Editing a nanobody against a DUF2511 protein

A tryptophan, the largest of the amino acid side chains, sits in a loop of the target, a DUF2511 domain-containing protein from Pseudomonadaceae. That loop and the short helices near it form the site for a 116-residue nanobody. Nothing here has been tested in an assay: the structures and all effects on binding are a model's predictions.

The target sequence, which may be one domain of the protein: MELNNLRPTLLSLALMAAAGCGSDAATDQAPNTETTQAKPGIVLISEEDFGDRWPFTQPEMHLTCLPGNAVVVMDVNSGVMYPVNGVANGKAQQMGMESLQTIWLENPNIEGTKISVGPIIEQGLSLCI

The starting nanobody: QVQLVESGGGLVQPGGRLRLSCAASGFTFSFYDLQWYRQSPGTERELVAAIYAAGGGTDYGDSVKGRFTISRDNAKTTVYLEMNSLKPEDTATYYCSAVYGTKPYWGRGTQVTVSS

Computed backbone of the complex, before any changes:
């Protein structure tokens, strides 16, 4: 029966932690890296990128997220804003936005409805800070 | 897996009312448009009501305007159809539908029968 299971060397080398030291030495790559990207504030979105899921009458729009997770699209020429999600719709009157109905395409596959803006909402929310 | 489960159907007399519910799971509910359709034997499925992910937007079929109200509760991931002033012509299987993009998902339906 070995009673020196607590050999001094073992205890003194708890520090090898020192070694371990290794534990902290290599971690700098907390890379950290993937979190350094600033999200764009305003992006261009287009029918080319969305294909048959594109819901707007114009072929391109600017997309952004206003404070409070309010997703809006804007006419690329006039800058007129349109609310895309419920939060933005709640701000629409005070911010002078136009009704989404004026630029919202009918769904060719679901008669009597509009093309879903769900993909636009999802991308717009990725722009919020 | 997308799941849509309708409930609240049943037998009701003309002039009566019902409230349908559709519990949804397997997707981010707030990104989806929600719809109610109905179908009677020998007919095509027709839109009853739609409520959009873009808040404040609803559409109704002409035959139900003023009598039916669609609503959604994003916290409960549920869409509702409040049906008032029911007529025998409203007898159908009612289907819940969810759309992200252009292609819908469908529930299994719930039967509504309006008869004396």
């Amino acid at each position: 029966m070995e009673l020196n299971n607590l050999r001094p060397t073992l205890l003194s080398l708890a520090l090898m932690a020192a070694a371990g030291c290794g534990s902290d030495a290599a971690t700098d790559q907390a890379p950290n890296t993937e979190t350094t990207q600033a999200k764009p504030g305003i992006v261009l979105i287009s029918e080319e990128d969305f294909g048959d899921r594109w819901p707007f009458t114009q072929p391109e729009m600017h997309l952004t997220c206003l404070p409070g997770n309010a997703v809006v699209v804007m006419d690329v020429n006039s800058g007129v804003m349109y609310p895309v999600n419920g939060v933005a719709n709640g701000k629409a009157q005070q911010m002078g936005m136009e009704s989404l109905q004026t630029i919202w395409l009918e769904n060719p596959n679901i008669e009597g409805t509009k093309i879903s803006v769900g993909p636009i909402i999802e991308q717009g929310l990725s722009l919020c800070i | 897996q997308v799941q849509l489960v309708e409930s609240g159907g049943g037998l009701v007399q003309p002039g009566g009312r019902l409230r349908l519910s559709c519990a949804a799971s397997g997707f981010t509910f707030s990104f989806y448009d929600l719809q109610w359709y109905r179908q009677s034997p020998g007919t095509e499925r027709e839109l009853v009501a739609a409520i959009y992910a873009a808040g404040g937007g609803t559409d109704y079929g002409d035959s139900v305007k003023g009598r039916f109200t669609i609503s959604r509760d994003n916290a409960k991931t549920t869409v509702y159809l409040e049906m008032n002033s029911l007529k025998p012509e409203d007898t159908a299987t009612y289907y819940c539908s969810a759309v992200y993009g252009t292609k819908p998902y469908w529930g299994r339906g719930t039967q509504v029968t309006v008869s004396s």

Residues are numbered sequentially along each chain, not by an antibody scheme. At the start, the binder's CDR1 loop lies against the target helix bearing I121, E122 and L125, and CDR2 meets the target's W104. CDR3 runs past the target's S116, G118 and P119, while framework residues help cover target residues I110, G112 and T113. Each step edits the running best, initially this starting design, and is compared with it.

What does Y100I do in the binder's CDR3? Predicted binding is much weaker. The tyrosine lies against the target's G118 and P119 and hydrogen-bonds to its E122, whereas the isoleucine variant cannot be placed reliably. Isoleucine has neither a flat ring nor a hydroxyl, so it probably gives up both kinds of contact. The edit is dropped.

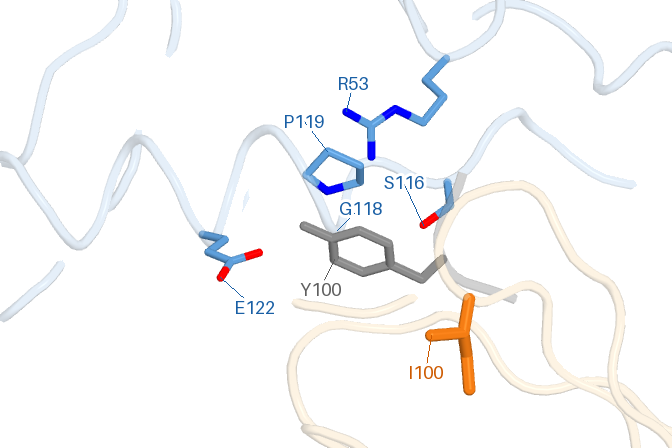
Y100I laid onto the earlier pose near target G118, P119 and E122, with the old side chain gray, the new one orange and target residues blue. Here and below, any dashes link polar atoms that lie close in one sampled model; a bond that most other predictions lack is treated as absent in the text.

How do D33I in CDR1 and G55R in CDR2 fare together? They leave predicted binding far weaker. Beforehand, binder D33 rests on the target's S116, and binder G55 only grazes target N85, G86 and N89. Afterwards the model finds no convincing complex. Losing a small polar group or adding a long charged one could be responsible, and both edits are discarded.

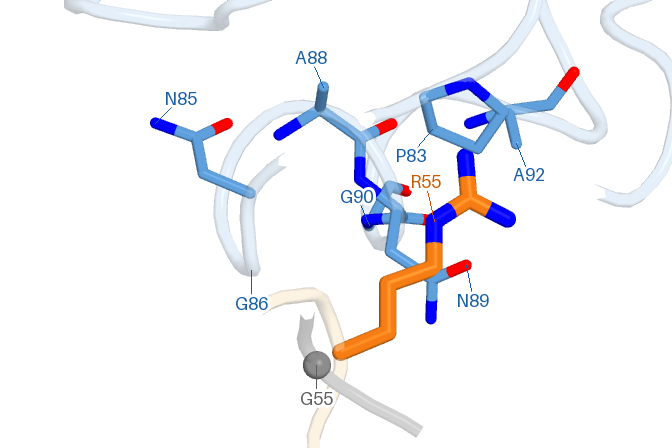
G55R laid onto the earlier pose beside target N85, G86 and N89.

What comes of F31Y in CDR1? Predicted binding is about the same. Either ring sits on the target's I121, E122 and L125, so the added hydroxyl seems to contribute little. Elsewhere, binder G101 gains a hydrogen bond to target S116, and binder P104 loses touch with target I110. The running best keeps phenylalanine.

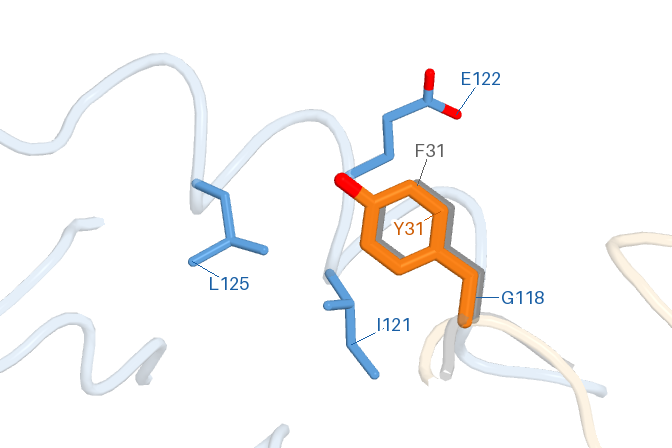
F31Y beside target I121, E122 and L125.

What about D59E in CDR2 with G101Q in CDR3? The pair makes predicted binding much weaker. Binder D59 only skims the target's G112 and K114, but binder G101 forms a backbone-to-backbone hydrogen bond with target S116. The variant has no dependable pose. A side chain in place of glycine might obstruct that close approach, though the edits are not separated. Neither is kept.

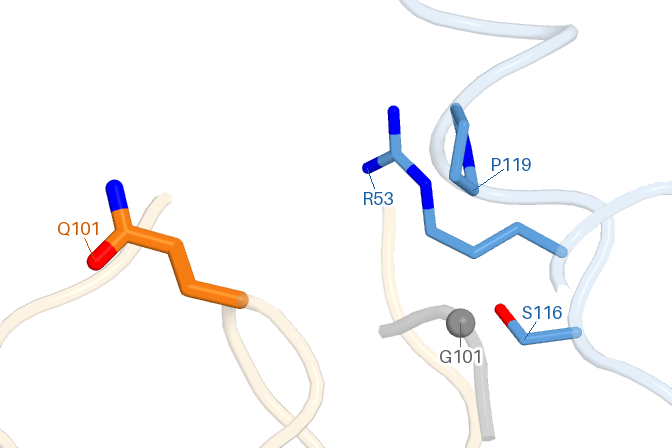
G101Q laid onto the earlier pose near target R53, S116 and P119.

Does G55Y change things in CDR2? Predicted binding is essentially unchanged. The glycine's faint contact with target N85, G86 and N89 becomes a tyrosine resting on N89. There is evidently room for a large side chain, but filling it this way brings no clear gain, and the starting design stays.

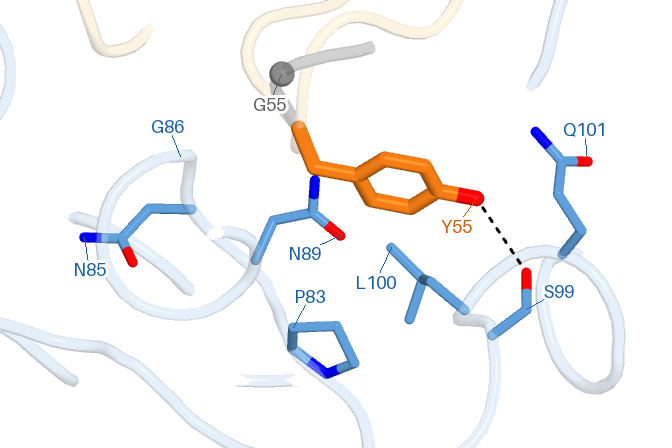
G55Y near target N85, G86 and N89, with the old binder laid onto the new pose.

What happens when G55R is paired with Y100F? Predicted binding is far weaker, and the binder's placement becomes uncertain. Phenylalanine keeps the ring that meets target G118 and P119 but lacks the hydroxyl that bonds to target E122. That loss is a plausible cause, yet so is the arginine beside target N89, which also appears in an earlier unfavorable pair. Both are set aside.

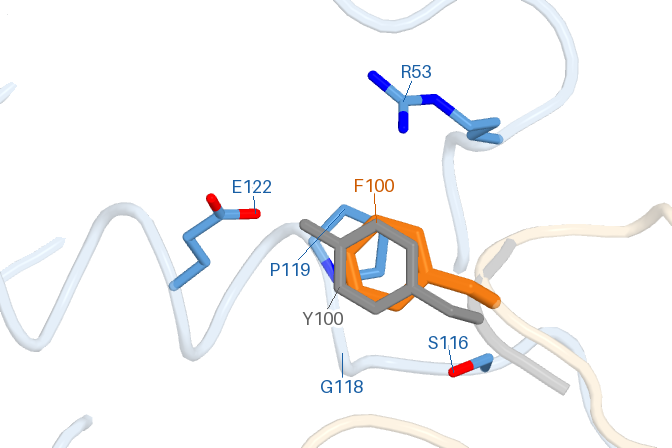
Y100F near target G118, P119 and E122.

How does Y100R fare alone? Again predicted binding is much weaker. Arginine could in principle pair with the target's E122, as the tyrosine hydroxyl does, but no trustworthy pose emerges. A flexible, charged chain is probably a poor substitute for a rigid ring over target G118 and P119. Tyrosine remains.

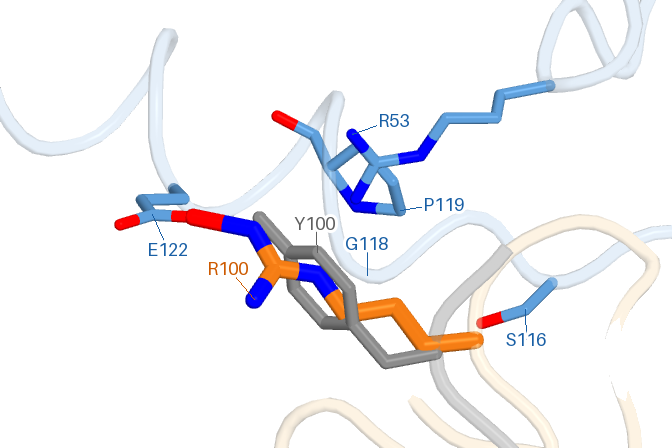
Y100R near target R53, G118, P119 and E122.

What follows from Y52A in CDR2 together with G101E in CDR3? Much weaker binding is predicted. Binder Y52 lies against the target's W104, T113 and K114 and hydrogen-bonds to the K114 backbone, which alanine is too short to do. Glutamate meanwhile adds bulk and charge where the binder's backbone meets target S116. With no settled pose, the cost cannot be divided between them, and neither goes forward.

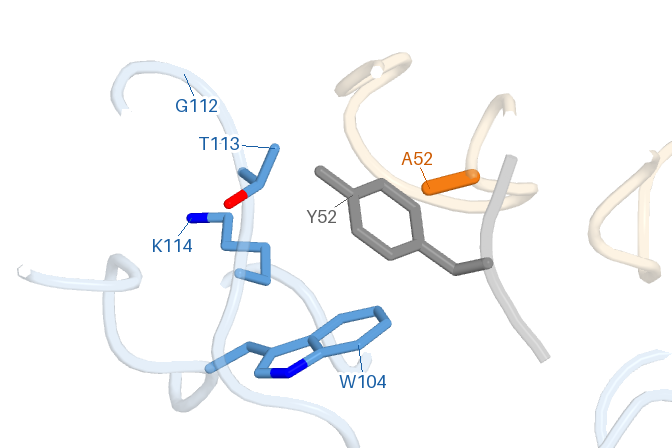
Y52A beside target W104, T113 and K114.

What do G55Q and G57L do in CDR2? Predicted binding is stronger. Where glycine made only glancing contact, binder Q55 sits against target N85, G86 and N89, hydrogen-bonds to N89 and the P83 backbone, and pairs its own backbone with that of target V84. Binder position 57, previously without a lasting contact, now sets a leucine on the target's W104.

An amide suits a patch of asparagines and exposed backbone, and leucine suits a tryptophan ring, so either or both may supply the gain. Both enter the running best.

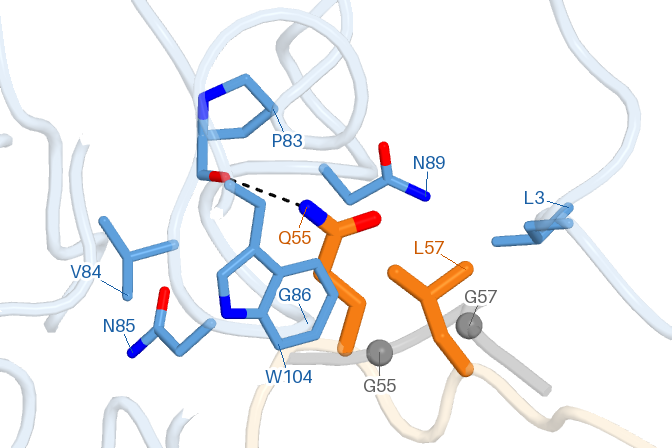
G55Q and G57L with target P83, V84, N85, G86, N89 and W104.

Does D59H matter in CDR2? Predicted binding hardly moves. Aspartate and histidine alike only brush the target's G112, which suggests that this position is too peripheral for the change in charge and shape to count. The aspartate stays.

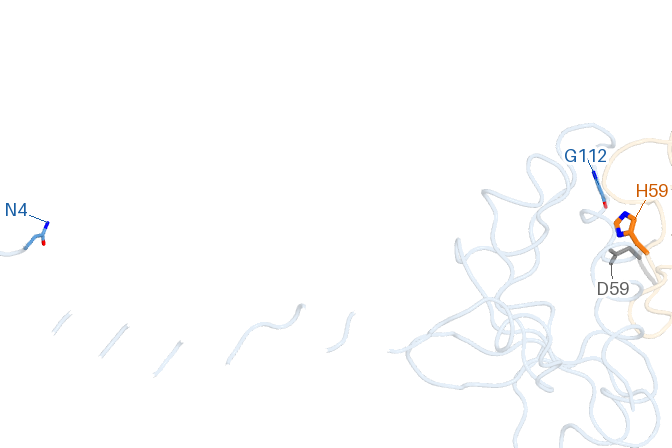
D59H near target G112.

What is the effect of Y52D in CDR2? On its own, it makes predicted binding much weaker, and the model no longer settles on a complex. Aspartate cannot span target W104, T113 and K114 as the tyrosine does, and is probably too short to reach the K114 backbone. Any attraction to that lysine's positive charge apparently fails to compensate. The edit is rejected.

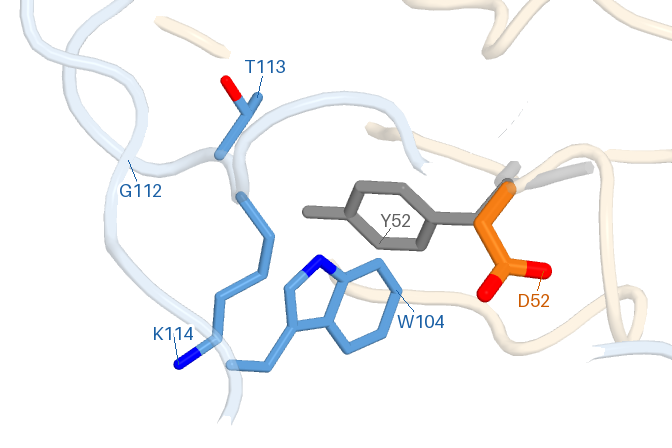
Y52D laid onto the earlier pose beside target W104, T113 and K114.

And S30K in CDR1? Stronger binding is predicted. Neither the serine nor the lysine holds a persistent contact with the target, so the contacts do not explain the result. An effect on overall charge or loop shape is possible but unproven. S30K joins G55Q and G57L in the running best.

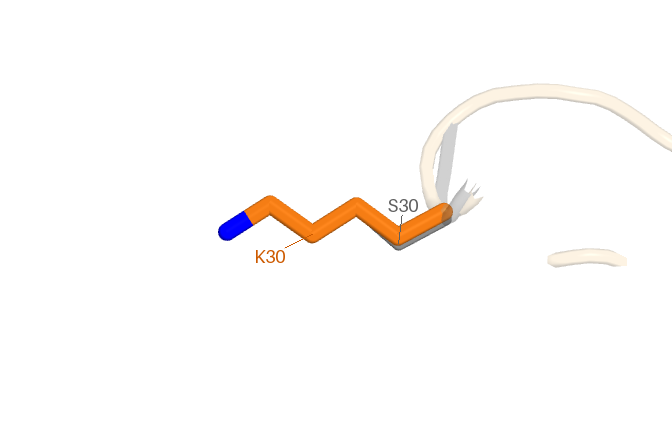
S30K, with no target residue close enough to be drawn.

How does the design respond to F31N in CDR1 plus Q55S in CDR2? Predicted binding becomes far weaker. Binder F31 covers the target's I121, E122 and L125, while asparagine merely grazes target S116, G118 and I121. Serine at binder position 55 loses the hydrogen bond to the target's P83 backbone and only skims N85, G86 and N89.

The loosening spreads: binder Y52 loses its contact with target T113 and its bond to the K114 backbone, and binder A54 leaves target W104. Shortening both side chains may unseat the loops, though neither edit can be singled out. Both are dropped.

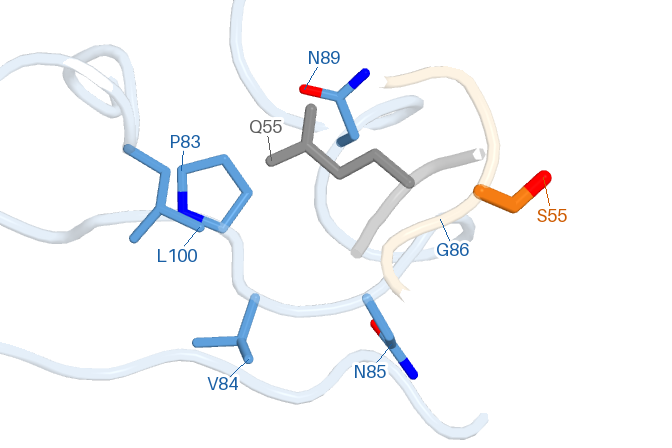
Q55S near target P83, N85, G86 and N89.

What results from A53N in CDR2 with G101R in CDR3? The prediction is for much weaker binding, with no reliable placement. Before the edits, binder A53 just reaches target I121 and binder G101 bonds through its backbone to target S116. Asparagine brings a polar group toward a greasy side chain, and arginine may crowd the backbone pairing. Either could do harm, and neither is retained.

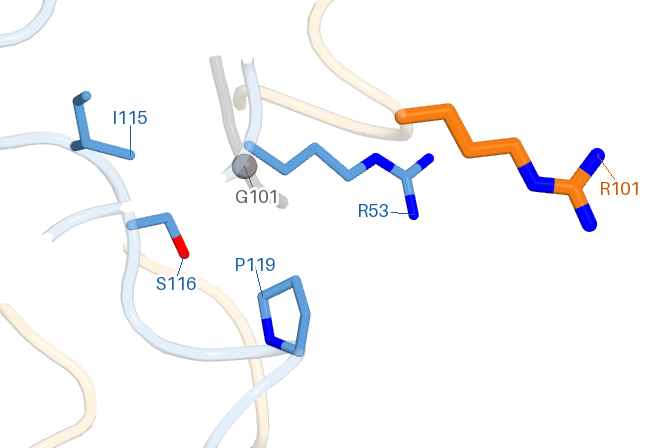
G101R laid onto the earlier pose near target R53, I115, S116 and P119.

What does F31Y do now that the running best carries K30, Q55 and L57? Predicted binding is once more about level. Tyrosine covers the same target residues as phenylalanine, I121, E122 and L125, suggesting that the shared ring is what counts. F31 stays.

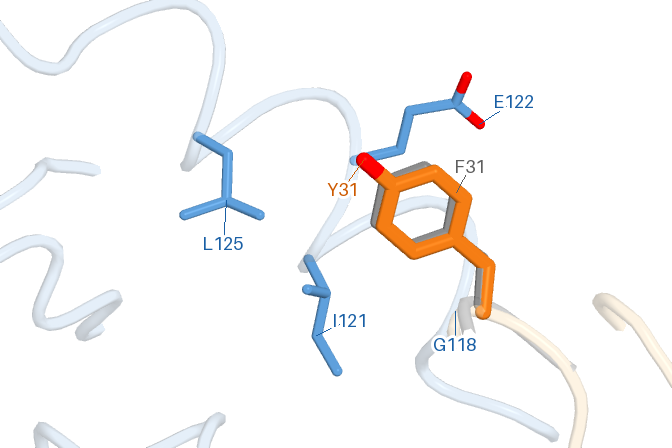
F31Y against target I121, E122 and L125.

How do V99T and G101Q fare within CDR3? Predicted binding is far weaker, and the pose is left in doubt. Binder V99 leans on the target's I110, and the backbones of both edited residues bond to target S116. Threonine keeps valine's shape but puts a hydroxyl by that hydrophobic contact. Every replacement of binder G101 has fared badly, which casts suspicion on the glutamine, but each has come with another edit. The running best is unchanged.

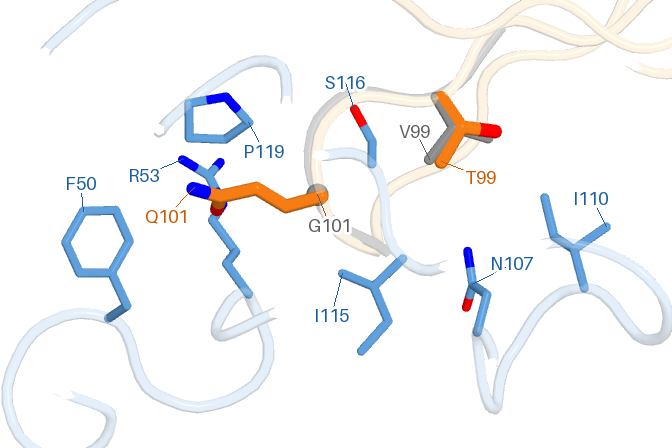
G101Q and V99T laid onto the earlier pose near target I110, I115 and S116.

What about Y100W with P104A, both in CDR3? Predicted binding is weaker. Tryptophan still lies on target G118 and P119 and touches E122, but the tyrosine's hydrogen bond to E122 and its contact with target R53 are gone. Alanine scarcely reaches target I110, on which the proline rested. Hydrogen bonds also vanish between binder Y37 and the target's E111 backbone, and between binder T102 and target N109.

A ring at binder position 100 thus seems able to preserve the pose, while the cost could come from either edit. Neither is adopted.

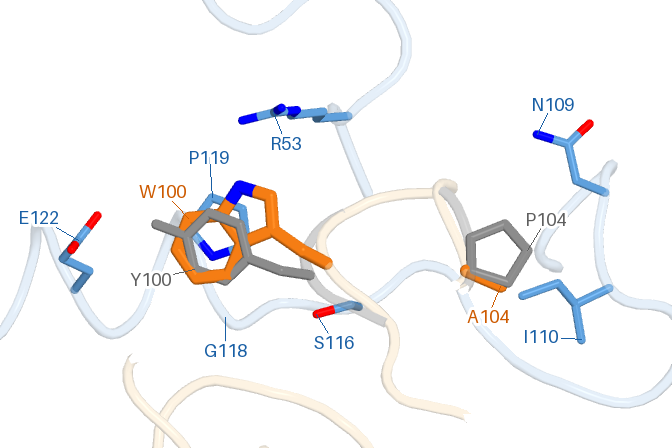
Y100W and P104A with target R53, I110, G118, P119 and E122.

What does A53V do in CDR2? It makes predicted binding stronger. Alanine only just reaches the target's I121, whereas valine nestles against both I121 and V117. Its extra methyl groups probably fill a small hydrophobic gap, and the edit is kept.

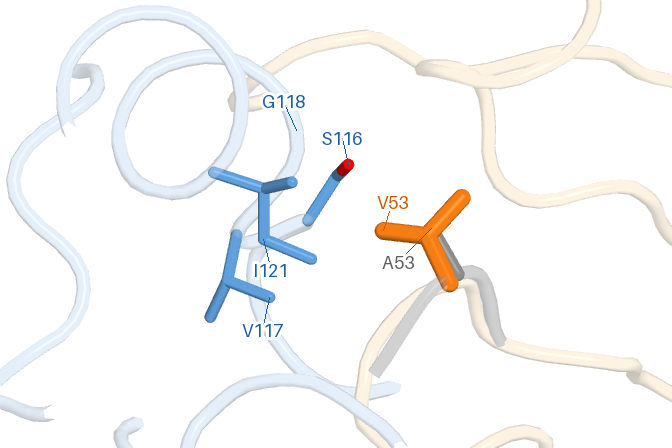
A53V beside target V117 and I121.

The best design overall carries S30K, A53V, G55Q and G57L. Its predicted binding is much stronger than the starting design's, and its interface is modelled with confidence.

The final sequence: QVQLVESGGGLVQPGGRLRLSCAASGFTFKFYDLQWYRQSPGTERELVAAIYVAQGLTDYGDSVKGRFTISRDNAKTTVYLEMNSLKPEDTATYYCSAVYGTKPYWGRGTQVTVSS

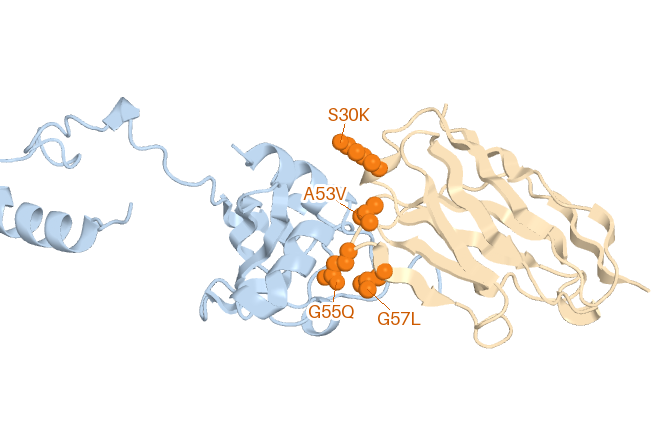
The whole final complex, with the target pale blue, the binder pale orange and the side chains that differ from the start as orange spheres.

What does this target want from a binder? The predictions favor tyrosine at binder position 52, against target W104 and bonded to the K114 backbone, and at binder position 100, over target G118 and P119 and bonded to E122. They favor an aromatic ring at binder position 31, either phenylalanine or tyrosine, and valine at 53 against target V117 and I121. Glutamine at binder position 55, facing the polar patch around target N89, and leucine at 57, on target W104, are favored as a pair. Lysine at binder position 30 helps for reasons the contacts leave open.

The predictions argue against aspartate at binder position 52 and isoleucine or arginine at 100. On less direct evidence, from paired edits, they favor keeping binder G101 and D33 next to target S116, keeping binder V99 and P104 on target I110, and avoiding arginine at 55 and small polar side chains at 31 and 53.